The target is a type II toxin-antitoxin system mRNA interferase toxin of the RelE/StbE family, from the Parcubacteria group.

Target sequence: MHILYHKDFKKDYKKAPKKVREQFKERRTLFEQDRAHPLLEDHPLKQNWQGTRSFNINCDWRVVYRLLAEGVVEIVAMGTHHQLYGK

Starting nanobody, numbered sequentially along the chain: QVQLQESGGGLVQAGGSLRLSCAAAGRTSRLYAMGWFRQAPGKEREFVGTMELRTGKTYYADSVKGRFIISRDNAKNTVYLQMNSLKPEDTAVYYCAAIKLGEDPVLQEWYWGQGTQVTVSS

Predicted structure:
């Protein structure tokens, strides 16, 4: 799997707490091994995020990503449920 | 730190072929990947294909798979995009991109060429 990081994600990552950044790295490894792993809760997003997917970092923090091609993923955002979806 | 120069763009009729080149200069040691993106007027930049430089493994967008081929020279500083069976929808500015891994791999260092125009007439 080939992972690309969008500039917007890099900004999100730098602003995230250190603990969340470490949890992201662990979940990224799991995502690379088995995208269908139950802990990820990988699923497509709708509305403002149409055409993207999400996986969990932890109970609150999410990664938003896009499938560019077979084996190529672009991570476009990271944030809490509130930060990404509002409300 | 890394300079990329595309060449080989131009005007071609539908069904024709073009070969783009991207030469990397500067601090090119430890480049992780090189590849191609394209942007048509009024659209977002679109992934075309990439090559992982250590393994030579290639990845292509579905829209170009089977028609476009990424290769490199043995010096590993130049990558090519062979574009076959070109269609009017392939018309775009094509950008070479290179990725260098930083100390934190999440913080990928991206380098972009200036772009080369490809125009496919029907």

All structures and binding outcomes here were computed, and none has been checked by experiment.

## Mutant 1: Q108Y

Gln108, in the binder's CDR3 loop, hydrogen-bonded to the backbone of target Ile3 and Tyr5 and lay against Leu4 and Tyr5, while its own backbone bonded to target Lys10. With Q108Y, predicted affinity fell sharply. No reliable binding pose emerged, so this design may have depended on the glutamine's hold on the target strand.

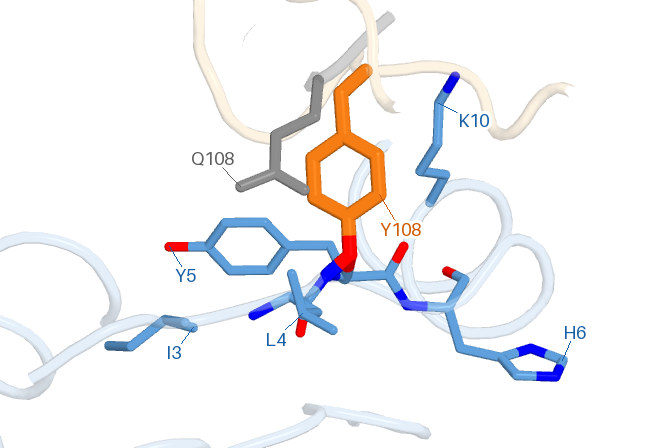
Q108Y beside target Ile3, Leu4, Tyr5 and Lys10, with the old side chain gray, the new one orange and target residues blue. These views use one predicted model apiece and draw its polar contacts as dashes; the discussion ignores those that don't recur across predictions.

## Mutant 2: Y59E, L107N, W110F

Tyr59 in CDR2 covered target His2, Gly71 and Val72. In CDR3, Leu107 touched target Lys10, Tyr13 and Lys14, and Trp110 touched Leu4. The triple mutant underperformed in silico. Glu59 kept only Val72, Asn107 made no lasting contact, and Phe110 still reached Leu4. Binder Pro105 replaced Val106 against target Tyr5 and Phe9. Reduced nonpolar contact may explain the decline, though no swap was isolated.

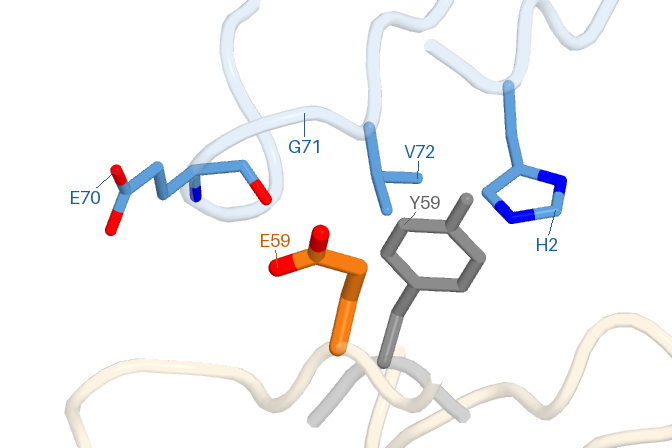
Y59E near target His2, Glu70, Gly71 and Val72.

## Mutant 3: T55S, Q108W, W110L

Binder Thr55 had no stable partner, whereas Gln108 and Trp110 held the target strand around Leu4. Swapping all three weakened the modelled interaction. Trp108 retained only the backbone bond to target Lys10, Leu110 disengaged, and binder Leu107 lost its contacts with the target helix. A looser grip on both strand and helix was the likely cost.

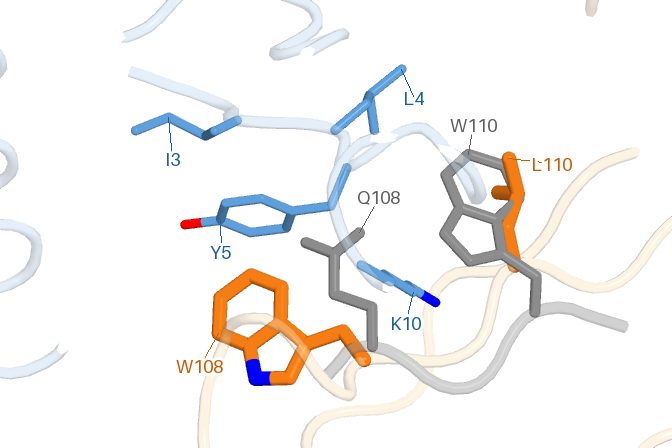
Q108W and W110L with target Ile3, Leu4, Tyr5 and Lys10.

## Mutant 4: Y32M

In CDR1, Tyr32 leaned on target His2 and hydrogen-bonded to it. Y32M was predicted to be tolerated, with no real change, and the starting design remained the current lead. Methionine only grazed His2, suggesting that the tyrosine's bond contributed little.

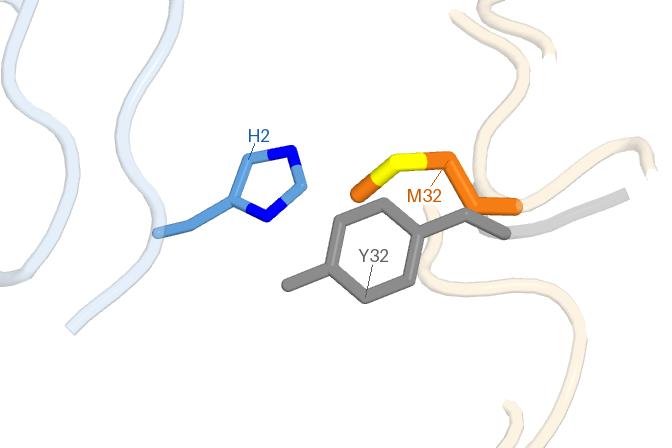
Y32M next to target His2.

## Mutant 5: Y59D

This swap put aspartate in place of the binder ring that covered target His2, Gly71 and Val72. Predicted affinity dropped steeply, and the nanobody could not be placed with confidence. A short, charged side chain is probably a poor substitute for a broad ring on this patch, especially near target Glu70.

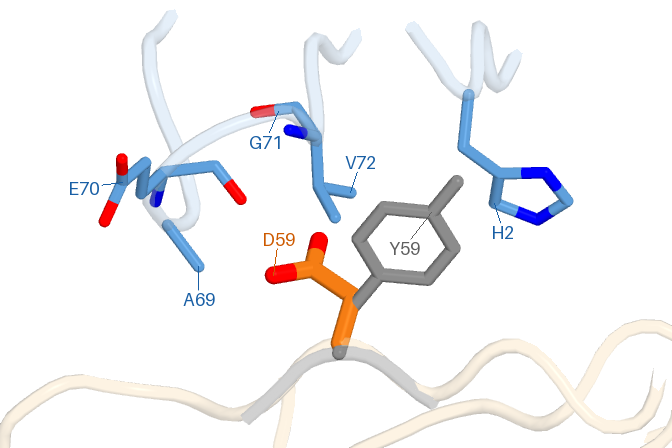
Y59D overlaid on the earlier design's pose, with target His2, Glu70, Gly71 and Val72.

## Mutant 6: D104Y, L107R, Q108F

Binder Asp104 formed a salt bridge with target Lys25 and a hydrogen bond with Tyr13. Leu107 rested on the target helix, and Gln108 bonded to the strand. Replacing them together was predicted to be severely damaging. No dependable pose remained to show why, but losing Asp104's charge pair may have contributed.

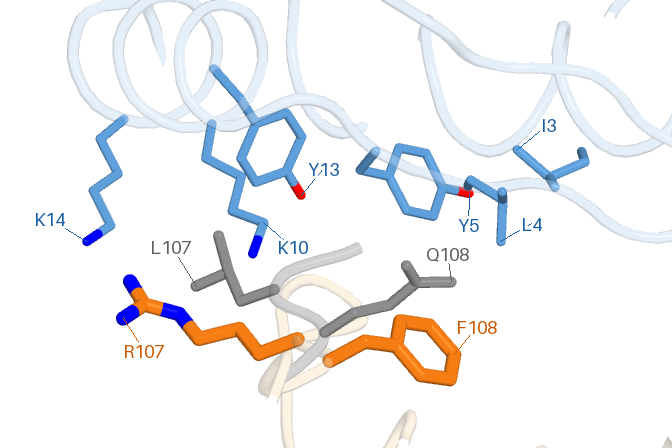
Q108F and L107R on the earlier design's pose, near target Tyr5, Lys10, Tyr13 and Lys14.

## Mutant 7: W110K

Binder Trp110, whose only partner was target Leu4, became lysine. Predicted affinity rose markedly, making this the current lead. Lys110 hydrogen-bonded to the backbone of target Tyr5. Elsewhere, binder Glu52 replaced Tyr32 as hydrogen-bond partner to target His2, and binder Tyr59 gained packing and a bond to the backbone of target Met1. A flexible polar side chain may have let the nanobody settle better along the strand than the bulky indole did.

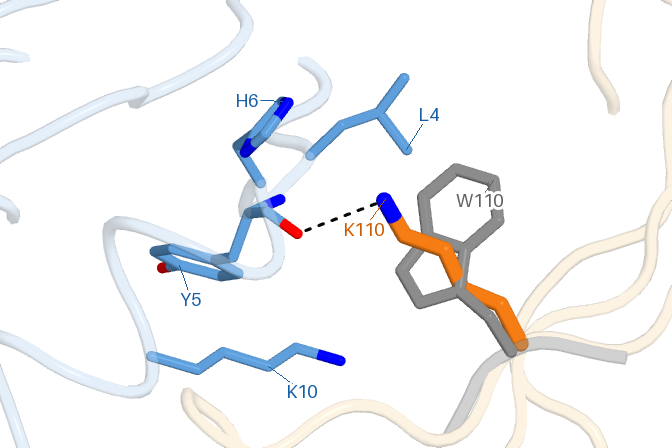
W110K alongside target Leu4, Tyr5, His6 and Lys10.

## Mutant 8: Q108Y with Lys110

In the current lead, Gln108 bonded to the backbone of target Ile3, touched Tyr5 and kept its main-chain bond to Lys10. Q108Y underperformed by a wide margin in silico. The tyrosine lay against target Leu4, Tyr5 and Lys10 and bonded to Tyr5's backbone, but the Ile3 bond disappeared, as did binder Tyr59's bond to target Met1. These contacts do not fully explain so large a drop.

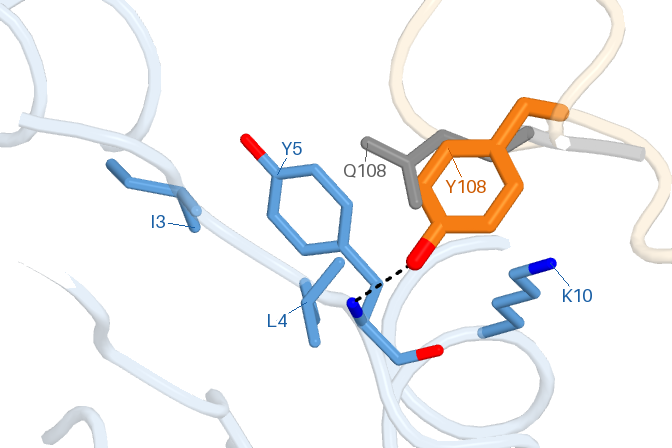
Q108Y among target Ile3, Leu4, Tyr5 and Lys10.

## Mutant 9: T50H, K57T, Q108P

In CDR2, Thr50 sat against target His2 and Lys57 brushed Met1, while CDR3's Gln108 held the same strand. The modelled interaction became much weaker with these swaps, and no credible pose was found. Proline may have distorted CDR3, or histidine may have crowded target His2.

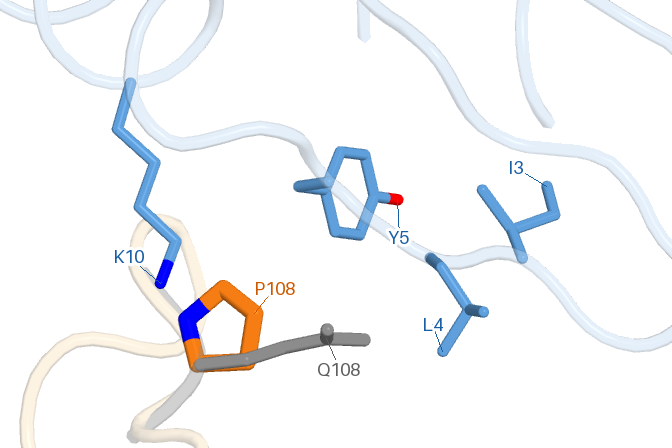
Q108P superimposed on the earlier design's pose, beside target Ile3, Leu4, Tyr5 and Lys10.

## Mutant 10: Q108I

Isoleucine replaced the binder glutamine that bonded to target Ile3. The swap was predicted to be highly damaging and left the pose uncertain. Isoleucine's branched, nonpolar side chain cannot hydrogen-bond to an exposed backbone, which plausibly mattered here.

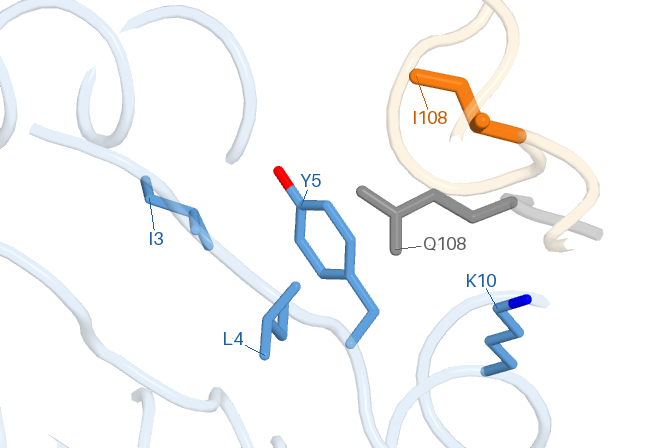
Q108I with target Ile3, Leu4, Tyr5 and Lys10.

## Mutant 11: E52R, I99E, K110L

Binder Glu52 bonded to target His2, Ile99 skimmed His2 and Leu4, and Lys110 bonded to Tyr5's backbone. Predicted affinity held about level, and the swaps were not kept. Arg52 bonded to target Met1 and His2, while Glu99 bonded to His2 and touched Leu4. Leu110 found no steady partner, and binder Gln108 lost its bond to target Ile3. Gains and losses may have cancelled.

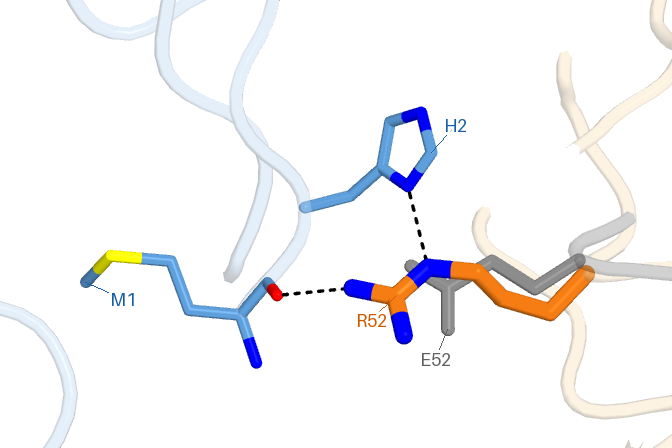
E52R near target Met1 and His2.

## Mutant 12: T50R, Y59F, V106G

Binder Thr50 touched target His2, Tyr59 bonded to Met1's backbone, and Val106 nestled among target Tyr5, Phe9, Tyr13 and Phe24. This mutant greatly underperformed in silico, with no trustworthy pose. Glycine would remove the side chain filling that aromatic pocket, although a bulky Arg50 or the missing hydroxyl at 59 could also have been responsible.

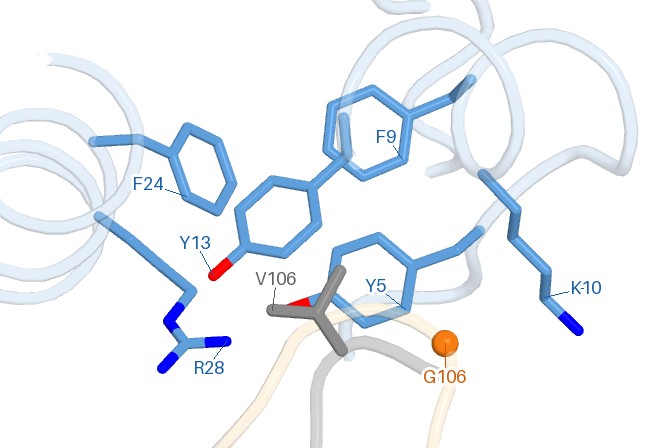
V106G amid target Tyr5, Phe9, Tyr13 and Phe24.

## Mutant 13: D104Y

Binder Asp104, the partner of target Tyr13 and Lys25, was now swapped alone. Predicted affinity plunged, and no convincing complex formed. Tyrosine is larger and uncharged, so the result suggests that this site favors a compact acid able to pair with the lysine.

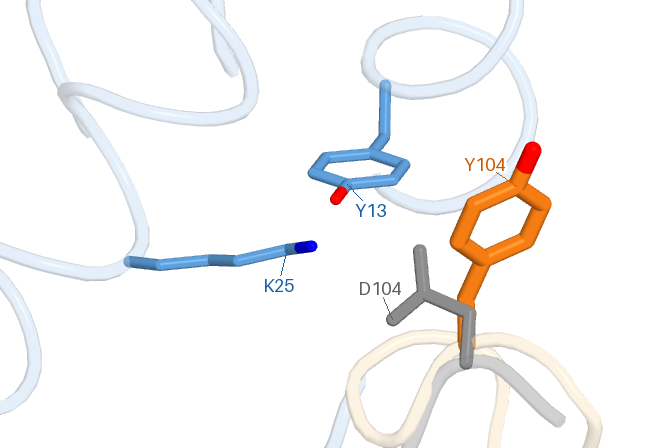
D104Y beside target Tyr13 and Lys25.

## Mutant 14: Y32F, I99E, Q108Y

Binder Tyr32 and Ile99 made only glancing contact with target His2, and Gln108 bonded to Ile3's backbone. The combination outperformed the current lead in silico, and all three swaps were carried forward. Phe32 stayed marginal, Glu99 hydrogen-bonded to target His2, and Tyr108 bonded to Tyr5's backbone while lying against Tyr5 and Lys10.

Q108Y alone had twice been strongly unfavorable, so its effect apparently depended on its neighbors. Glu99's bond may have steadied the strand contact, but no mutant tested it separately.

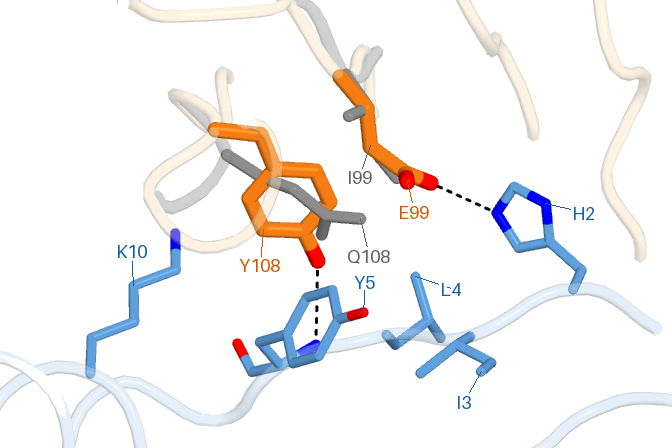
Q108Y and I99E with target His2, Ile3, Leu4, Tyr5 and Lys10.

## Mutant 15: T55S

Thr55 in CDR2 had no persistent contact with the target. Trimming it to serine left the modelled interaction essentially unchanged, and the swap was not retained. Ser55 was equally unengaged, as expected for a position outside the interface. Binder Tyr108 stopped packing against target Lys10, at no evident cost.

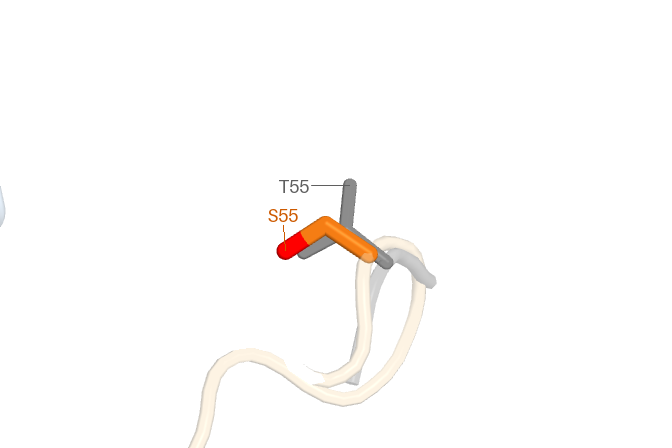
T55S, with no target residue near enough to be drawn.

## Mutant 16: E52Y, E99T, Y108Q

Binder Glu52 and Glu99 both hydrogen-bonded to target His2, while Tyr108 engaged Tyr5 and Lys10. These swaps brought a large fall in predicted affinity and no well-defined pose. Since Gln108 had served in earlier leads, removing both acids around His2 is a plausible cause, though unproven.

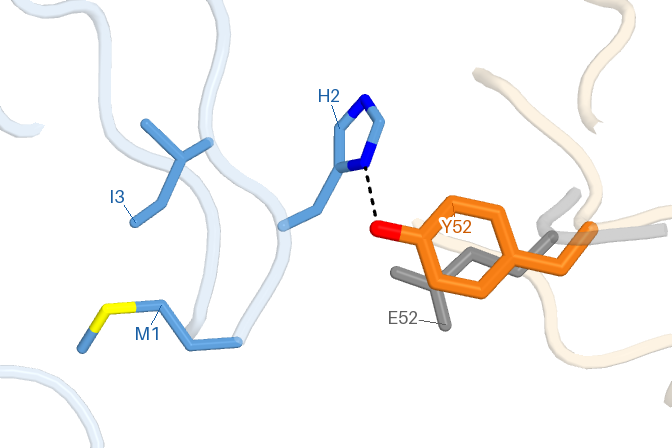
E52Y next to target Met1, His2 and Ile3.

## Mutant 17: L107D

Binder Leu107 lay on the target helix, against Lys10, Tyr13 and Lys14. L107D was predicted to be advantageous and gave a new current lead. Asp107 itself made no stable contact. Instead, binder Pro105 gained contact with target Tyr5 and Tyr13 as Val106 left the aromatic pocket, and binder Glu99 settled against target Leu4.

The benefit may have come from this loop shift or from long-range attraction to the target lysines. A similar shift accompanied Asn107 in mutant 2, so rearrangement alone did not guarantee a gain.

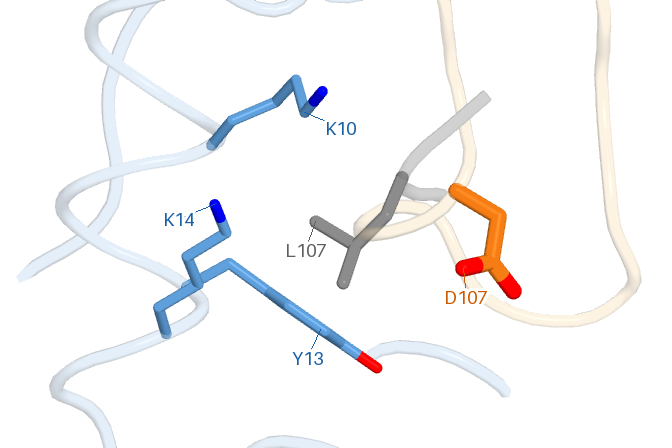
L107D near target Lys10, Tyr13 and Lys14.

## Mutant 18: Y108L

Binder Tyr108 now rested on target Leu4 and Tyr5, with its backbone bonded to Lys10. Leucine made the modelled interaction far weaker. It kept the Tyr5 and Lys10 contacts but lost Leu4, and binder Pro105 withdrew from target Tyr5, Tyr13 and Phe24. In this background, the tyrosine probably helped hold the loop in the pocket.

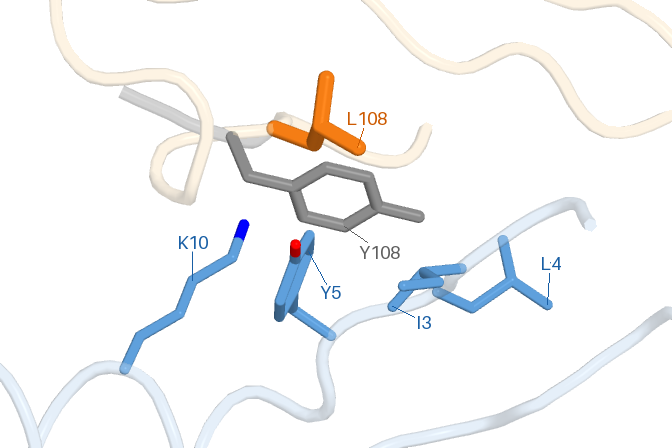
Y108L beside target Ile3, Leu4, Tyr5 and Lys10.

## The final design and what the target favors

Mutant 17 was the best overall, with predicted affinity far above that of the starting nanobody and a confidently modelled interface. It carried Y32F, I99E, L107D, Q108Y and W110K.

Final sequence: QVQLQESGGGLVQAGGSLRLSCAAAGRTSRLFAMGWFRQAPGKEREFVGTMELRTGKTYYADSVKGRFIISRDNAKNTVYLQMNSLKPEDTAVYYCAAEKLGEDPVDYEKYWGQGTQVTVSS

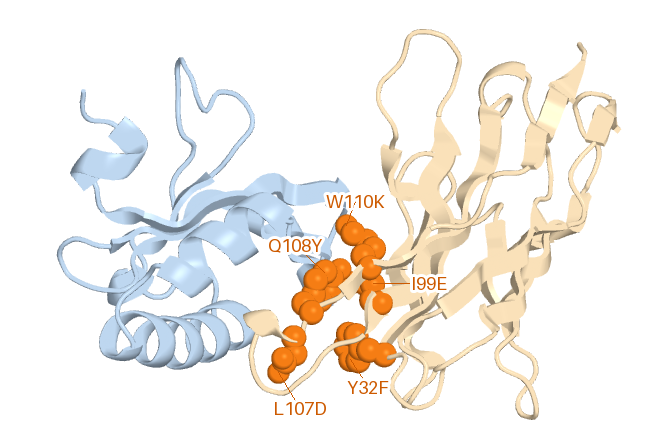
The final complex, with the target pale blue, the binder pale orange and side chains that differ from the start as orange spheres.

Along the target's first strand, the predictions favored hydrogen-bond partners for His2 at binder positions 52 and 99, and lysine over tryptophan at 110. In the final model, Lys110 paired with target Glu74. Binder Tyr59 spanned target Met1, His2, Gly71 and Val72, while framework Phe47 covered target Leu68, Ala69 and Val72, and framework Lys65 paired with Glu70.

On the target's helices, the models favored a compact nonpolar binder residue in the aromatic pocket, first Val106 and later Pro105. Binder acids suited the surroundings: Asp104 paired with target Lys25, Glu109 paired with target Lys10, and Asp107 helped without a fixed partner.

Binder position 108 was sensitive to context, with glutamine preferred early and tyrosine succeeding only alongside Phe32 and Glu99. The predictions argued against aliphatic residues at 108, an acid at 59, a bulky neutral residue at 104, and combinations that empty the pocket or strip target His2 of its polar partners.